Fitting an antibody to the strands of a putative Se/S carrier protein

A surface built from β-strands can be awkward to grip, because greasy and charged side chains often sit side by side. The site on this putative Se/S carrier protein-like domain-containing protein from Clostridiaceae mixes isoleucine, valine and leucine with glutamate, aspartate and arginine. A binder had to cover the hydrocarbon without leaving buried charges unpaired.

Target sequence: MSQQGFYVVVFDSTHHAISAEKQLKKEKIAFNVIPTPREITASCGLSIKFNAEVLGTVQKVVEQENIAVKGVYIIEKLHDRKRVTQVS

Starting antibody Fv: VH: QVQLQESGAEVMKPGASVKISCKATGYTSTDTWTEWVKQRPGHGLEWIGEIYLGDGKAYYNEKFKGKATFTADTSSNTAYMQLSSLTSEDSAVYYCARWFKSGYYWGQGTTLTVSS VL: DIELTQSPATLSVTPGDSVSLSCRASQSVDDFFHWYQQKSHESPRLLIKYAKYRESGIPSRFSGSGSGTDFTLSINSVETEDFGMYFCQQRYDSPRTFGGGTKLEIK

In silico complex, binder last:
């Protein structure tokens, strides 16, 4: 029940984003590839959106596969707008 | 180095109103929220509400509607809380807090004493 | 309002001990849950955001865990500067609410 927000992992490059997508598909977890939110300054225009329940798996994959990550962000609803917070 | 400076301690009489300020330095953005928190011994921390600096929209804990009124002045990067019809129950330390890209920061607190 | 129940009310420990502080929410708050420290005569400061992420500048001996309704703050090898009050907060719904606090004091 994540109507209040979701996580986004942002990558240093498109190569790392594509690698992450490939590895995460093997894990059979729910995620989406999205354009990197405009509030986040990044060199890569692709990011991976996911919910809290799979955060541990996403972090494990990124670490195990040596995927270069700019950061992990949470995007949350605040009344009638959103807030983007880097959490790692 | 981001800092939130609140206005100084206040001693007020019952029935009066007071306006507490919260000025941010070291960072300027209107895309931020200022929150207000009350602390009394034995009552812990109570969230009063928050205001979005960019458009001045305020959201209140129902418990404080009619007691607290939030405003903001974007040109001075300052948020305000007015407390009306003061009683001894309003004697407390009042904190402001703000979310910034670099973190979540609290003011030093404003001590309000309401006494005859 | 979402109620947060902190336990225990007081922990008396010797520096070097490891401790856990508990906070239970009256309904799920997902991981929109934070821990604050307040030392005597100071403002609260954010320790752990979103249940598990240390705020910048917070020592690694602090860690958070949990999701939904049950949350734990752990302090591995308590240091003398750690004594004070610890509050949990949910930011899942309005109004934001705090727990009643746990006092960490020297034995």
């Amino acid at each position: 029940m994540s109507q209040q927000g979701f996580y986004v992992v942002v990558f240093d490059s498109t190569h790392h984003a594509i690698s992450a997508e490939k590895q995460l598909k093997k894990e059979k977890i729910a995620f989406n590839v999205i354009p990197t939110p405009r509030e986040i300054t990044a060199s890569c225009g692709l990011s991976i959106k996911f919910n809290a329940e799979v955060l541990g798996t996403v972090q494990k994959v990124v670490e195990q596969e040596n995927i270069a990550v700019k950061g992990v962000y949470i995007i949350e609803k605040l009344h009638d707008r959103k807030r983007v917070t880097q959490v790692s | 180095q981001v800092q939130l400076q609140e206005s100084g301690a206040e001693v007020m009489k019952p029935g009066a109103s007071v306006k507490i300020s919260c000025k941010a330095t070291g960072y300027t953005s209107t895309d931020t929220w200022t929150e207000w928190v009350k602390q009394r011994p034995g009552h812990g921390l109570e969230w009063i509400g928050e205001i979005y600096l960019g458009d001045g929209k305020a959201y209140y804990n129902e418990k404080f509607k009619g007691k607290a009124t939030f405003t903001a002045d974007t040109s001075s990067n300052t948020a305000y809380m007015q407390l009306s019809s003061l009683t001894s129950e309003d004697s407390a330390v009042y904190y402001c807090a703000r979310w910034f890209k670099s973190g979540y920061y609290w003011g030093q607190g404003t001590t309000l004493t309401v006494s005859s | 309002d979402i109620e947060l129940t902190q336990s225990p009310a007081t922990l008396s420990v010797t520096p070097g001990d490891s401790v856990s502080l508990s906070c239970r929410a009256s309904q799920s708050v997902d991981d929109f849950f934070h821990w604050y420290q307040q030392k005597s005569h100071e403002s609260p400061r954010l320790l752990i955001k979103y249940a598990k992420y240390r705020e910048s500048g917070i020592p690694s001996r602090f860690s958070g865990s949990g999701s939904g309704t049950d949350f734990t703050l752990s302090i591995n090898s308590v240091e003398t500067e750690d004594f004070g009050m610890y509050f949990c907060q949910q930011r899942y719904d309005s109004p934001r609410t705090f727990g009643g606090g746990t006092k960490l004091e020297i034995k």

Antibody residues carry H: for the heavy chain or L: for the light chain, target residues have no prefix, and numbering is sequential along each chain. Every structure here, and every gain, loss or tie, was computed rather than measured. Each candidate was built from the baseline, the best design up to that point, and compared with it.

1. Mutating H:Tyr52 to Phe in CDR-H2 gave a candidate that scored level with the baseline. Both rings lay against Arg81, suggesting that the hydroxyl added little here. The starting design remained the baseline.

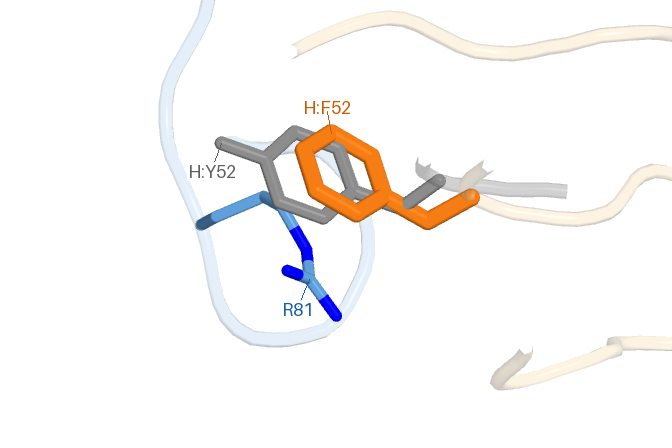
H:Tyr52 to Phe beside Arg81, with the old side chain gray, the new one orange and target residues blue, as in all close-ups. Throughout, dashed lines are the polar contacts of just the one model drawn; the description keeps to bonds found in a majority of the models.

2. With L:Phe32 to Ala and L:Tyr50 to Arg, the design scored far below the baseline. The CDR-L1 phenylalanine had covered Gln4, Ile74 and Glu76. The CDR-L2 tyrosine had rested on Ile74, Glu76, Thr85 and Val87 while hydrogen bonding to Glu76. Without these two rings, no reliable binding arrangement was predicted, and the pair was dropped.

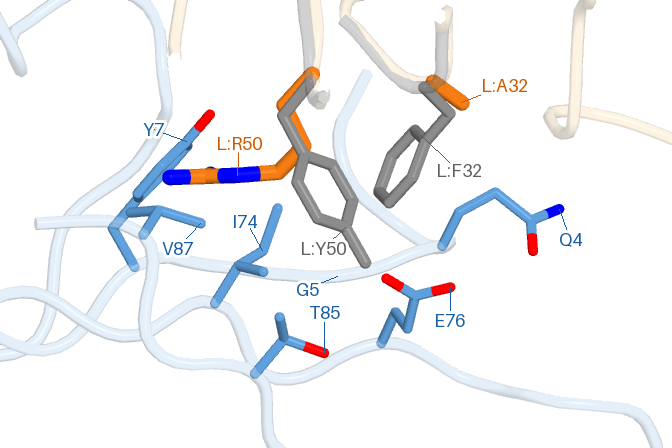
L:Phe32 to Ala and L:Tyr50 to Arg, overlaid on the baseline pose near Gln4, Ile74, Glu76 and Val87.

3. H:Trp33 to Phe, in CDR-H1, scored above the baseline. The smaller ring reached the same residues, Leu78, His79 and Arg81, so it may simply have fitted this loop more comfortably. Elsewhere, L:Phe32 gained Gly5, while L:Lys49 lost its hydrogen bond to the Gln86 backbone and L:Tyr53 lost Ser88. These shifts offered no clear explanation for the gain. The candidate became the baseline.

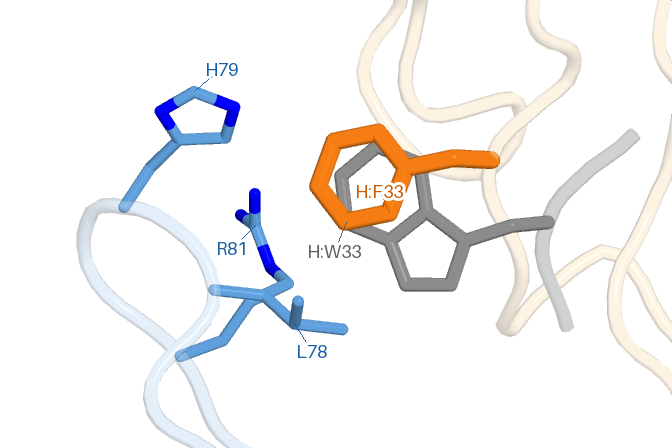
H:Trp33 to Phe with Leu78, His79 and Arg81.

4. Pairing L:Tyr50 to Arg with L:Tyr92 to Asn scored far below the baseline. The first tyrosine had spanned the strands around Glu76, and the second, in CDR-L3, had touched Gln4. The complex could not be modelled with confidence, leaving no new contacts to inspect, and neither mutation was kept.

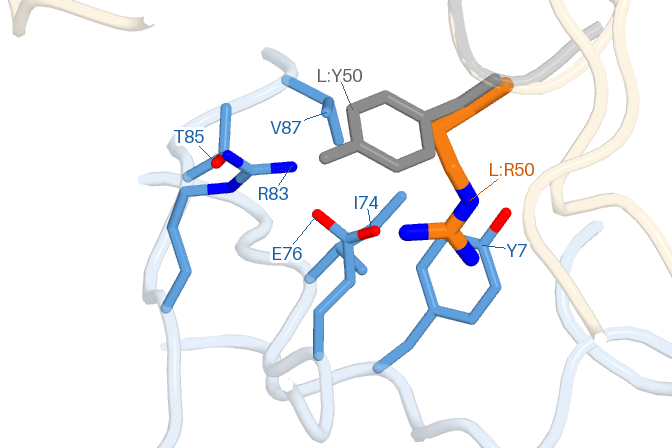
L:Tyr50 to Arg, overlaid on the baseline pose among Ile74, Glu76, Thr85 and Val87.

5. On its own, L:Tyr50 to Asp scored far below the baseline. No dependable pose emerged. Aspartate is too short to replace a ring across Ile74 and Val87, and it would probably put a negative charge where the hydroxyl had bonded to Glu76. The tyrosine stayed.

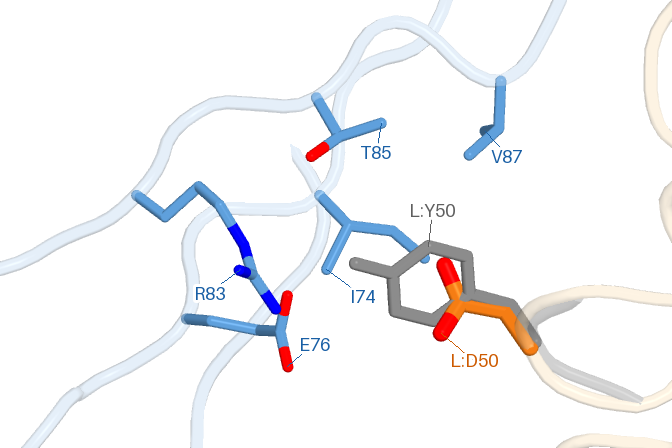
L:Tyr50 to Asp, overlaid on the baseline pose near Ile74, Glu76 and Val87.

6. The next candidate combined H:Tyr52 to Trp with L:Tyr50 to Arg and scored far below the baseline. Tryptophan might in principle have continued the aromatic contact with Arg81, but the antibody's placement was too uncertain to tell. Both mutations were set aside.

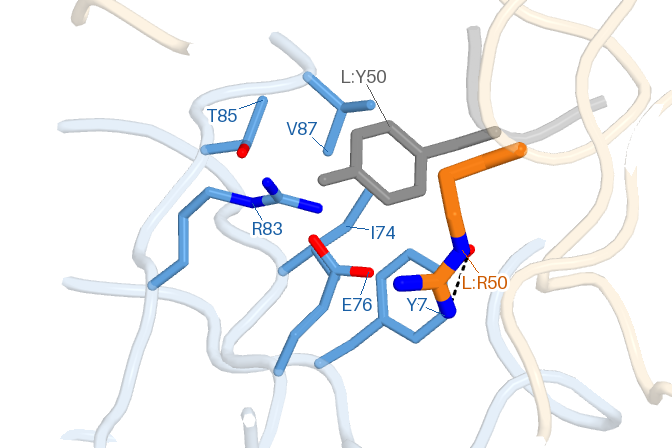
L:Tyr50 to Arg with Tyr7, Ile74, Glu76, Arg83, Thr85 and Val87.

7. H:Tyr52 to Glu, together with L:Tyr50 to Arg, scored far below the baseline. On paper, each mutation traded a ring for a possible salt bridge, with Arg81 and Glu76 respectively. The prediction gave no trustworthy pose to support either pairing, and the baseline stood.

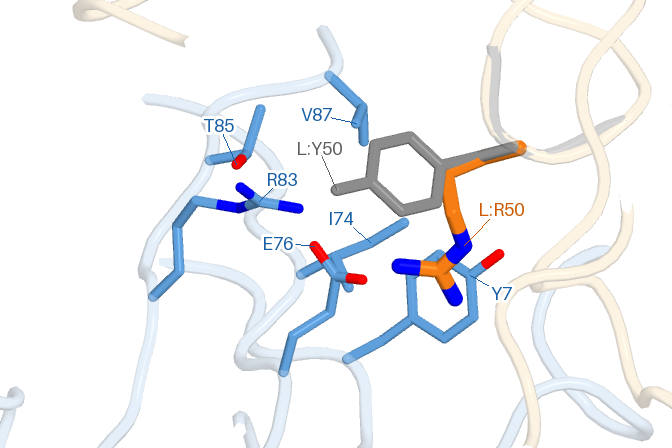
L:Tyr50 to Arg, overlaid on the baseline pose around Glu76, Thr85 and Val87.

8. A candidate carrying H:Tyr59 to Glu and L:Arg96 to Gly scored far below the baseline. The CDR-H2 tyrosine had leaned on His79 and hydrogen bonded to Asp80, whereas the CDR-L3 arginine had only grazed Leu78. A glutamate near Asp80 could be repelled, and glycine could loosen the light-chain loop. With two mutations and no credible pose, the cause stayed open, and both were discarded.

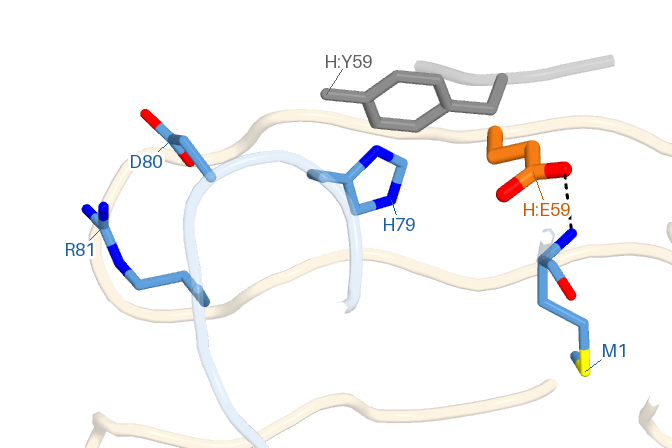
H:Tyr59 to Glu near His79, Asp80 and Arg81.

9. Made alone, L:Tyr50 to Arg scored far below the baseline and was rejected. Again the antibody had no well-defined placement, so this mutation was enough to account for candidates 4, 6 and 7, and probably 2, which therefore said little about their other mutations. Since both a positive and a negative replacement had done poorly, the likely problem was losing a flat ring that covered hydrocarbon while donating a hydrogen bond.

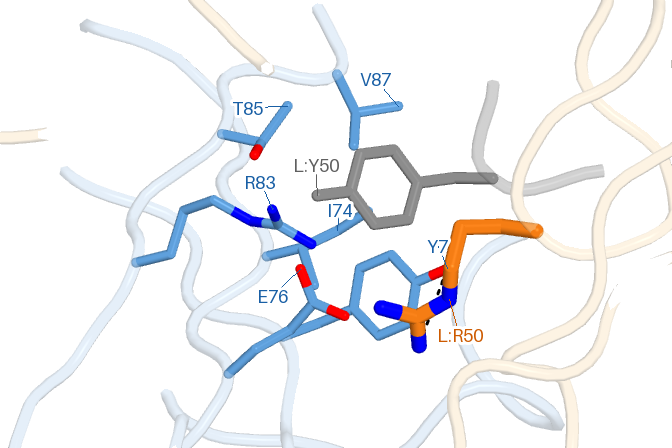
L:Tyr50 to Arg among Tyr7, Ile74, Glu76, Thr85 and Val87.

10. Together, L:Tyr53 to Phe and L:Tyr92 to His scored above the baseline. In CDR-L2, the tyrosine at L:53 had touched only Val87, while phenylalanine also reached Tyr7, Leu55 and Ser88. A ring without a hydroxyl plausibly settled more easily into this largely nonpolar patch. L:His92 kept the contact with Gln4. The credit could not be divided, and both mutations entered the baseline.

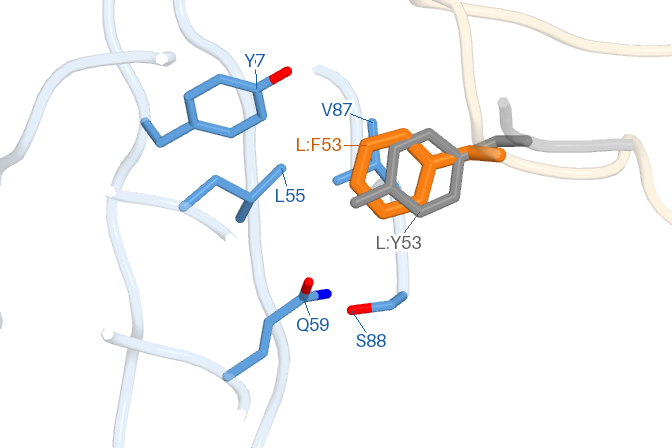
L:Tyr53 to Phe with Tyr7, Leu55, Gln59, Val87 and Ser88.

11. Changing L:Lys52 to Glu and L:Arg91 to Val scored far below the baseline. The CDR-L2 lysine had lain against Leu55, and the CDR-L3 arginine had sat close to the similarly charged Arg83. Removing that repulsion might have helped, but the antibody adopted a different pose. There, L:Glu52 met the target's Asn32 and formed a salt bridge with the target's Lys49, while L:Val91 just brushed Lys77. The new salt bridge apparently did not make up for the rearranged interface, and the pair was dropped.

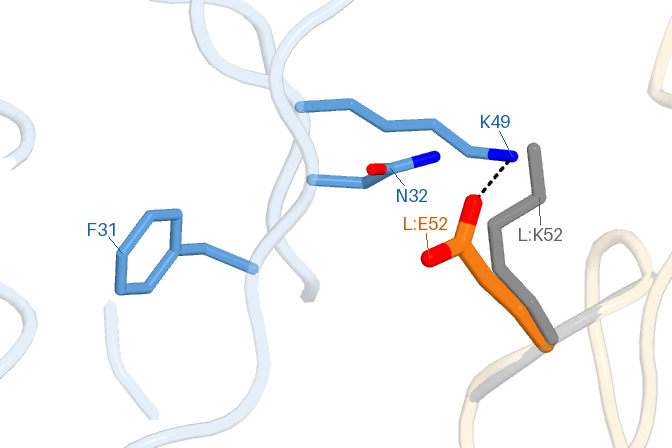
L:Lys52 to Glu near the target's Phe31, Asn32 and Lys49, with the earlier binder overlaid on the new pose.

12. H:Tyr52 to His with L:Tyr50 to Ile scored far below the baseline. Histidine preserved both the packing and the hydrogen bond that H:Tyr52 made with Arg81 in this baseline. Isoleucine touched Tyr7, Ile74 and Val87 but gave up Glu76 and Thr85. Although the mutations were not separated, this suggested that hydrophobic bulk alone could not replace L:Tyr50. Neither went forward.

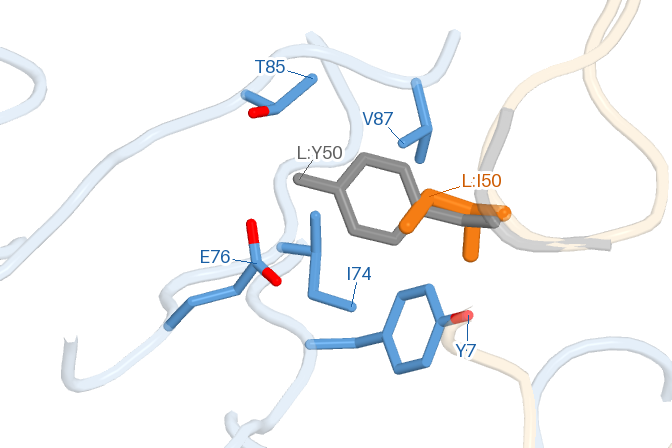
L:Tyr50 to Ile with Tyr7, Ile74, Glu76, Thr85 and Val87.

13. In CDR-L1, L:Asp31 to Phe scored about even with the baseline. Aspartate had hydrogen bonded to Tyr7 and touched Ala52; phenylalanine nestled against both and reached Ile74. Meanwhile, L:Phe32 lost Gly5 and Ile74, H:Tyr59 lost its hydrogen bond to Asp80, and contacts appeared at Ser2, Gln3 and Val87. The gains and losses seemed to cancel, and the baseline was unchanged.

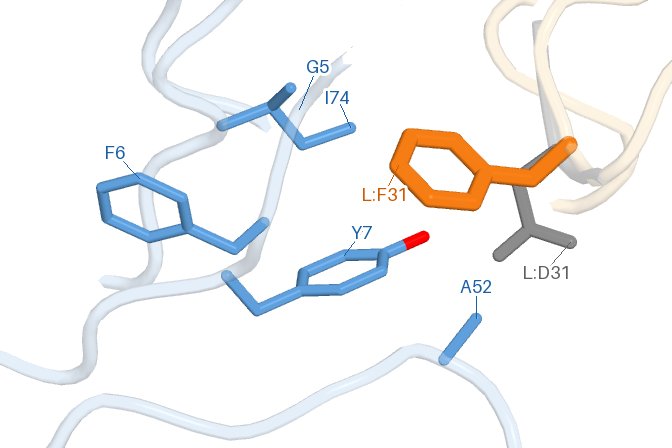
L:Asp31 to Phe with Gly5, Phe6, Tyr7, Ala52 and Ile74.

14. Combining H:Gly103 to Glu with L:Asp31 to Phe scored above the baseline. L:Phe31 again covered Tyr7, Ala52 and Ile74, displacing L:Phe32 from the last. Neither residue at H:103 held a steady target contact, but neighboring H:Ser102 now met Thr85 and Gln86 and hydrogen bonded to the Gln86 backbone. Comparison with candidate 13 pointed to the glutamate, at least alongside L:Phe31, perhaps because replacing a flexible glycine reshaped CDR-H3. Both mutations were kept, despite the loss of the bond from H:Tyr59 to Asp80 and the contact between L:His92 and Gln4.

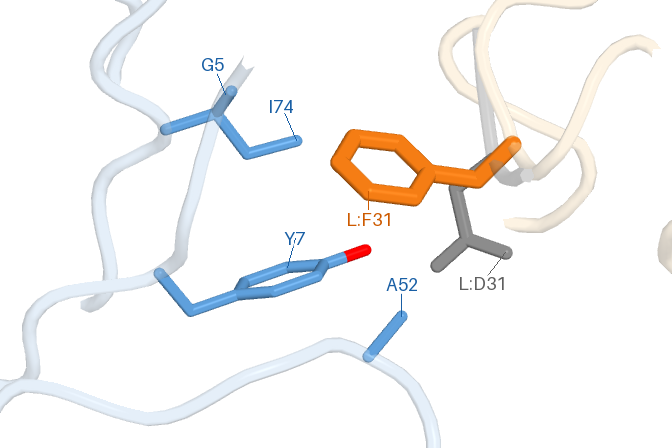
L:Asp31 to Phe beside Gly5, Tyr7, Ala52 and Ile74.

15. Two CDR-L3 mutations, L:Pro95 to Thr and L:Arg96 to Ser, scored above the baseline. The arginine had only skimmed Gln3 and Leu78, and neither new residue touched the target consistently. However, L:Arg91 and L:Asp93 gained backbone hydrogen bonds to Gln4, and H:Tyr59 recovered its bond to Asp80. In exchange, L:His92 let go of Ser2 and Gln3, and L:Phe32 of Gln3. The pair may have let the loop present its backbone better, and both joined the baseline.

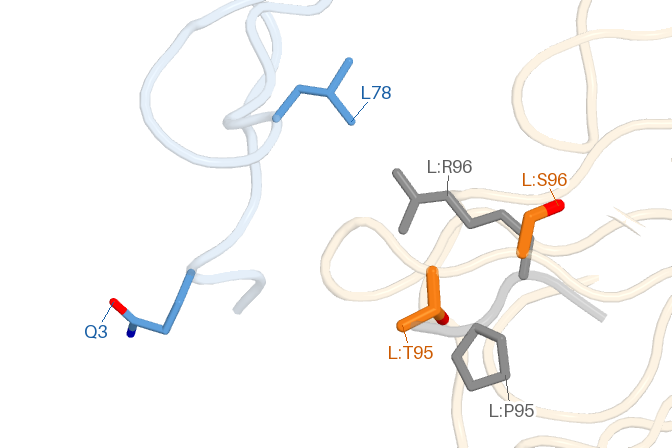
L:Pro95 to Thr and L:Arg96 to Ser, with Gln3 and Leu78.

16. L:Phe32 to Leu with L:Tyr50 to Glu scored below the baseline. Leucine retained Gln4 and Glu76 but lost Gly5. Glutamate kept only the packing against Ile74, surrendered the tyrosine's hydrogen bonds to Glu76 and Thr85, and placed its charge near that of Glu76. L:Phe31 and L:Lys49 found new partners, but L:Phe53 lost Leu55 and L:Arg91 lost its bond to Gln4. The result fitted the other losses of L:Tyr50, though leucine may have contributed, and neither mutation was kept.

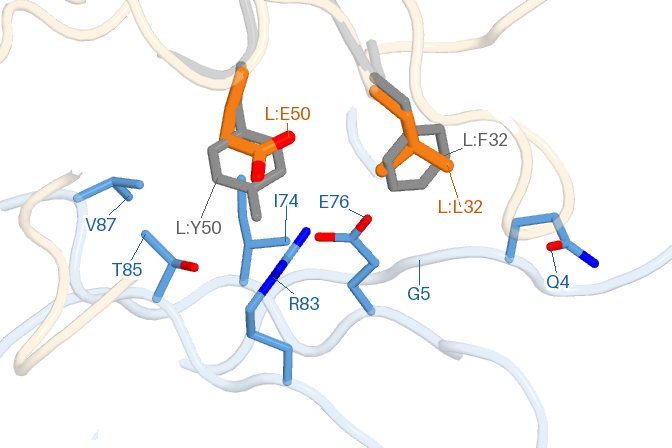
L:Phe32 to Leu and L:Tyr50 to Glu among Gln4, Gly5, Ile74, Glu76, Thr85 and Val87.

Candidate 15 was the best overall, scoring far above the starting design with a confidently predicted interface. It carried H:Phe33, H:Glu103, L:Phe31, L:Phe53, L:His92, L:Thr95 and L:Ser96.

Final sequence: VH: QVQLQESGAEVMKPGASVKISCKATGYTSTDTFTEWVKQRPGHGLEWIGEIYLGDGKAYYNEKFKGKATFTADTSSNTAYMQLSSLTSEDSAVYYCARWFKSEYYWGQGTTLTVSS VL: DIELTQSPATLSVTPGDSVSLSCRASQSVDFFFHWYQQKSHESPRLLIKYAKFRESGIPSRFSGSGSGTDFTLSINSVETEDFGMYFCQQRHDSTSTFGGGTKLEIK

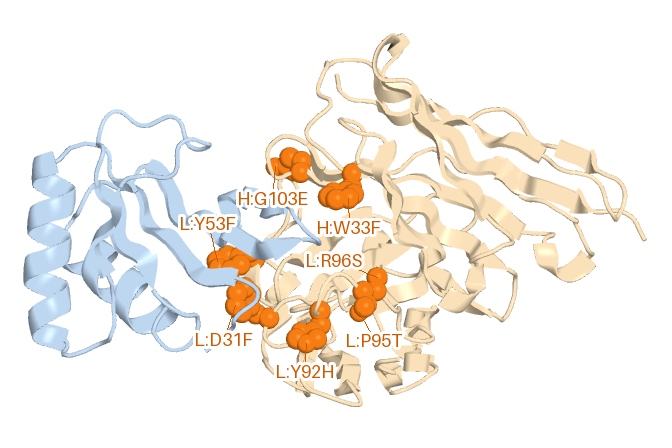
The final complex, with the target pale blue, the binder pale orange and side chains that differ from the start as orange spheres.

For this target, the predictions favored a tyrosine at L:50, with its ring over Ile74 and Val87 and hydrogen bonds to Glu76 and Thr85. Around it, phenylalanines at L:31, L:32 and L:53 covered Tyr7, Ala52, Gln4 and Leu55. On the heavy chain, phenylalanine was preferred to tryptophan at H:33, and either tyrosine or phenylalanine served at H:52. H:Trp99 lay against Arg83 and H:Tyr59 engaged His79 and Asp80. H:Glu50 hydrogen bonded to His79, while H:Asp55 and H:Lys57 formed salt bridges with Arg81 and Asp80; these three were never varied.

The predictions also favored CDR3 loops able to hydrogen bond to Gln4 and the Gln86 backbone, apparently helped by residues outside the contact surface. They argued against charged or aliphatic replacements at L:50, and against the paired mutations at H:59 and L:96 or at L:52 and L:91. Above all, they discouraged trading a well-seated aromatic ring for a hoped-for salt bridge.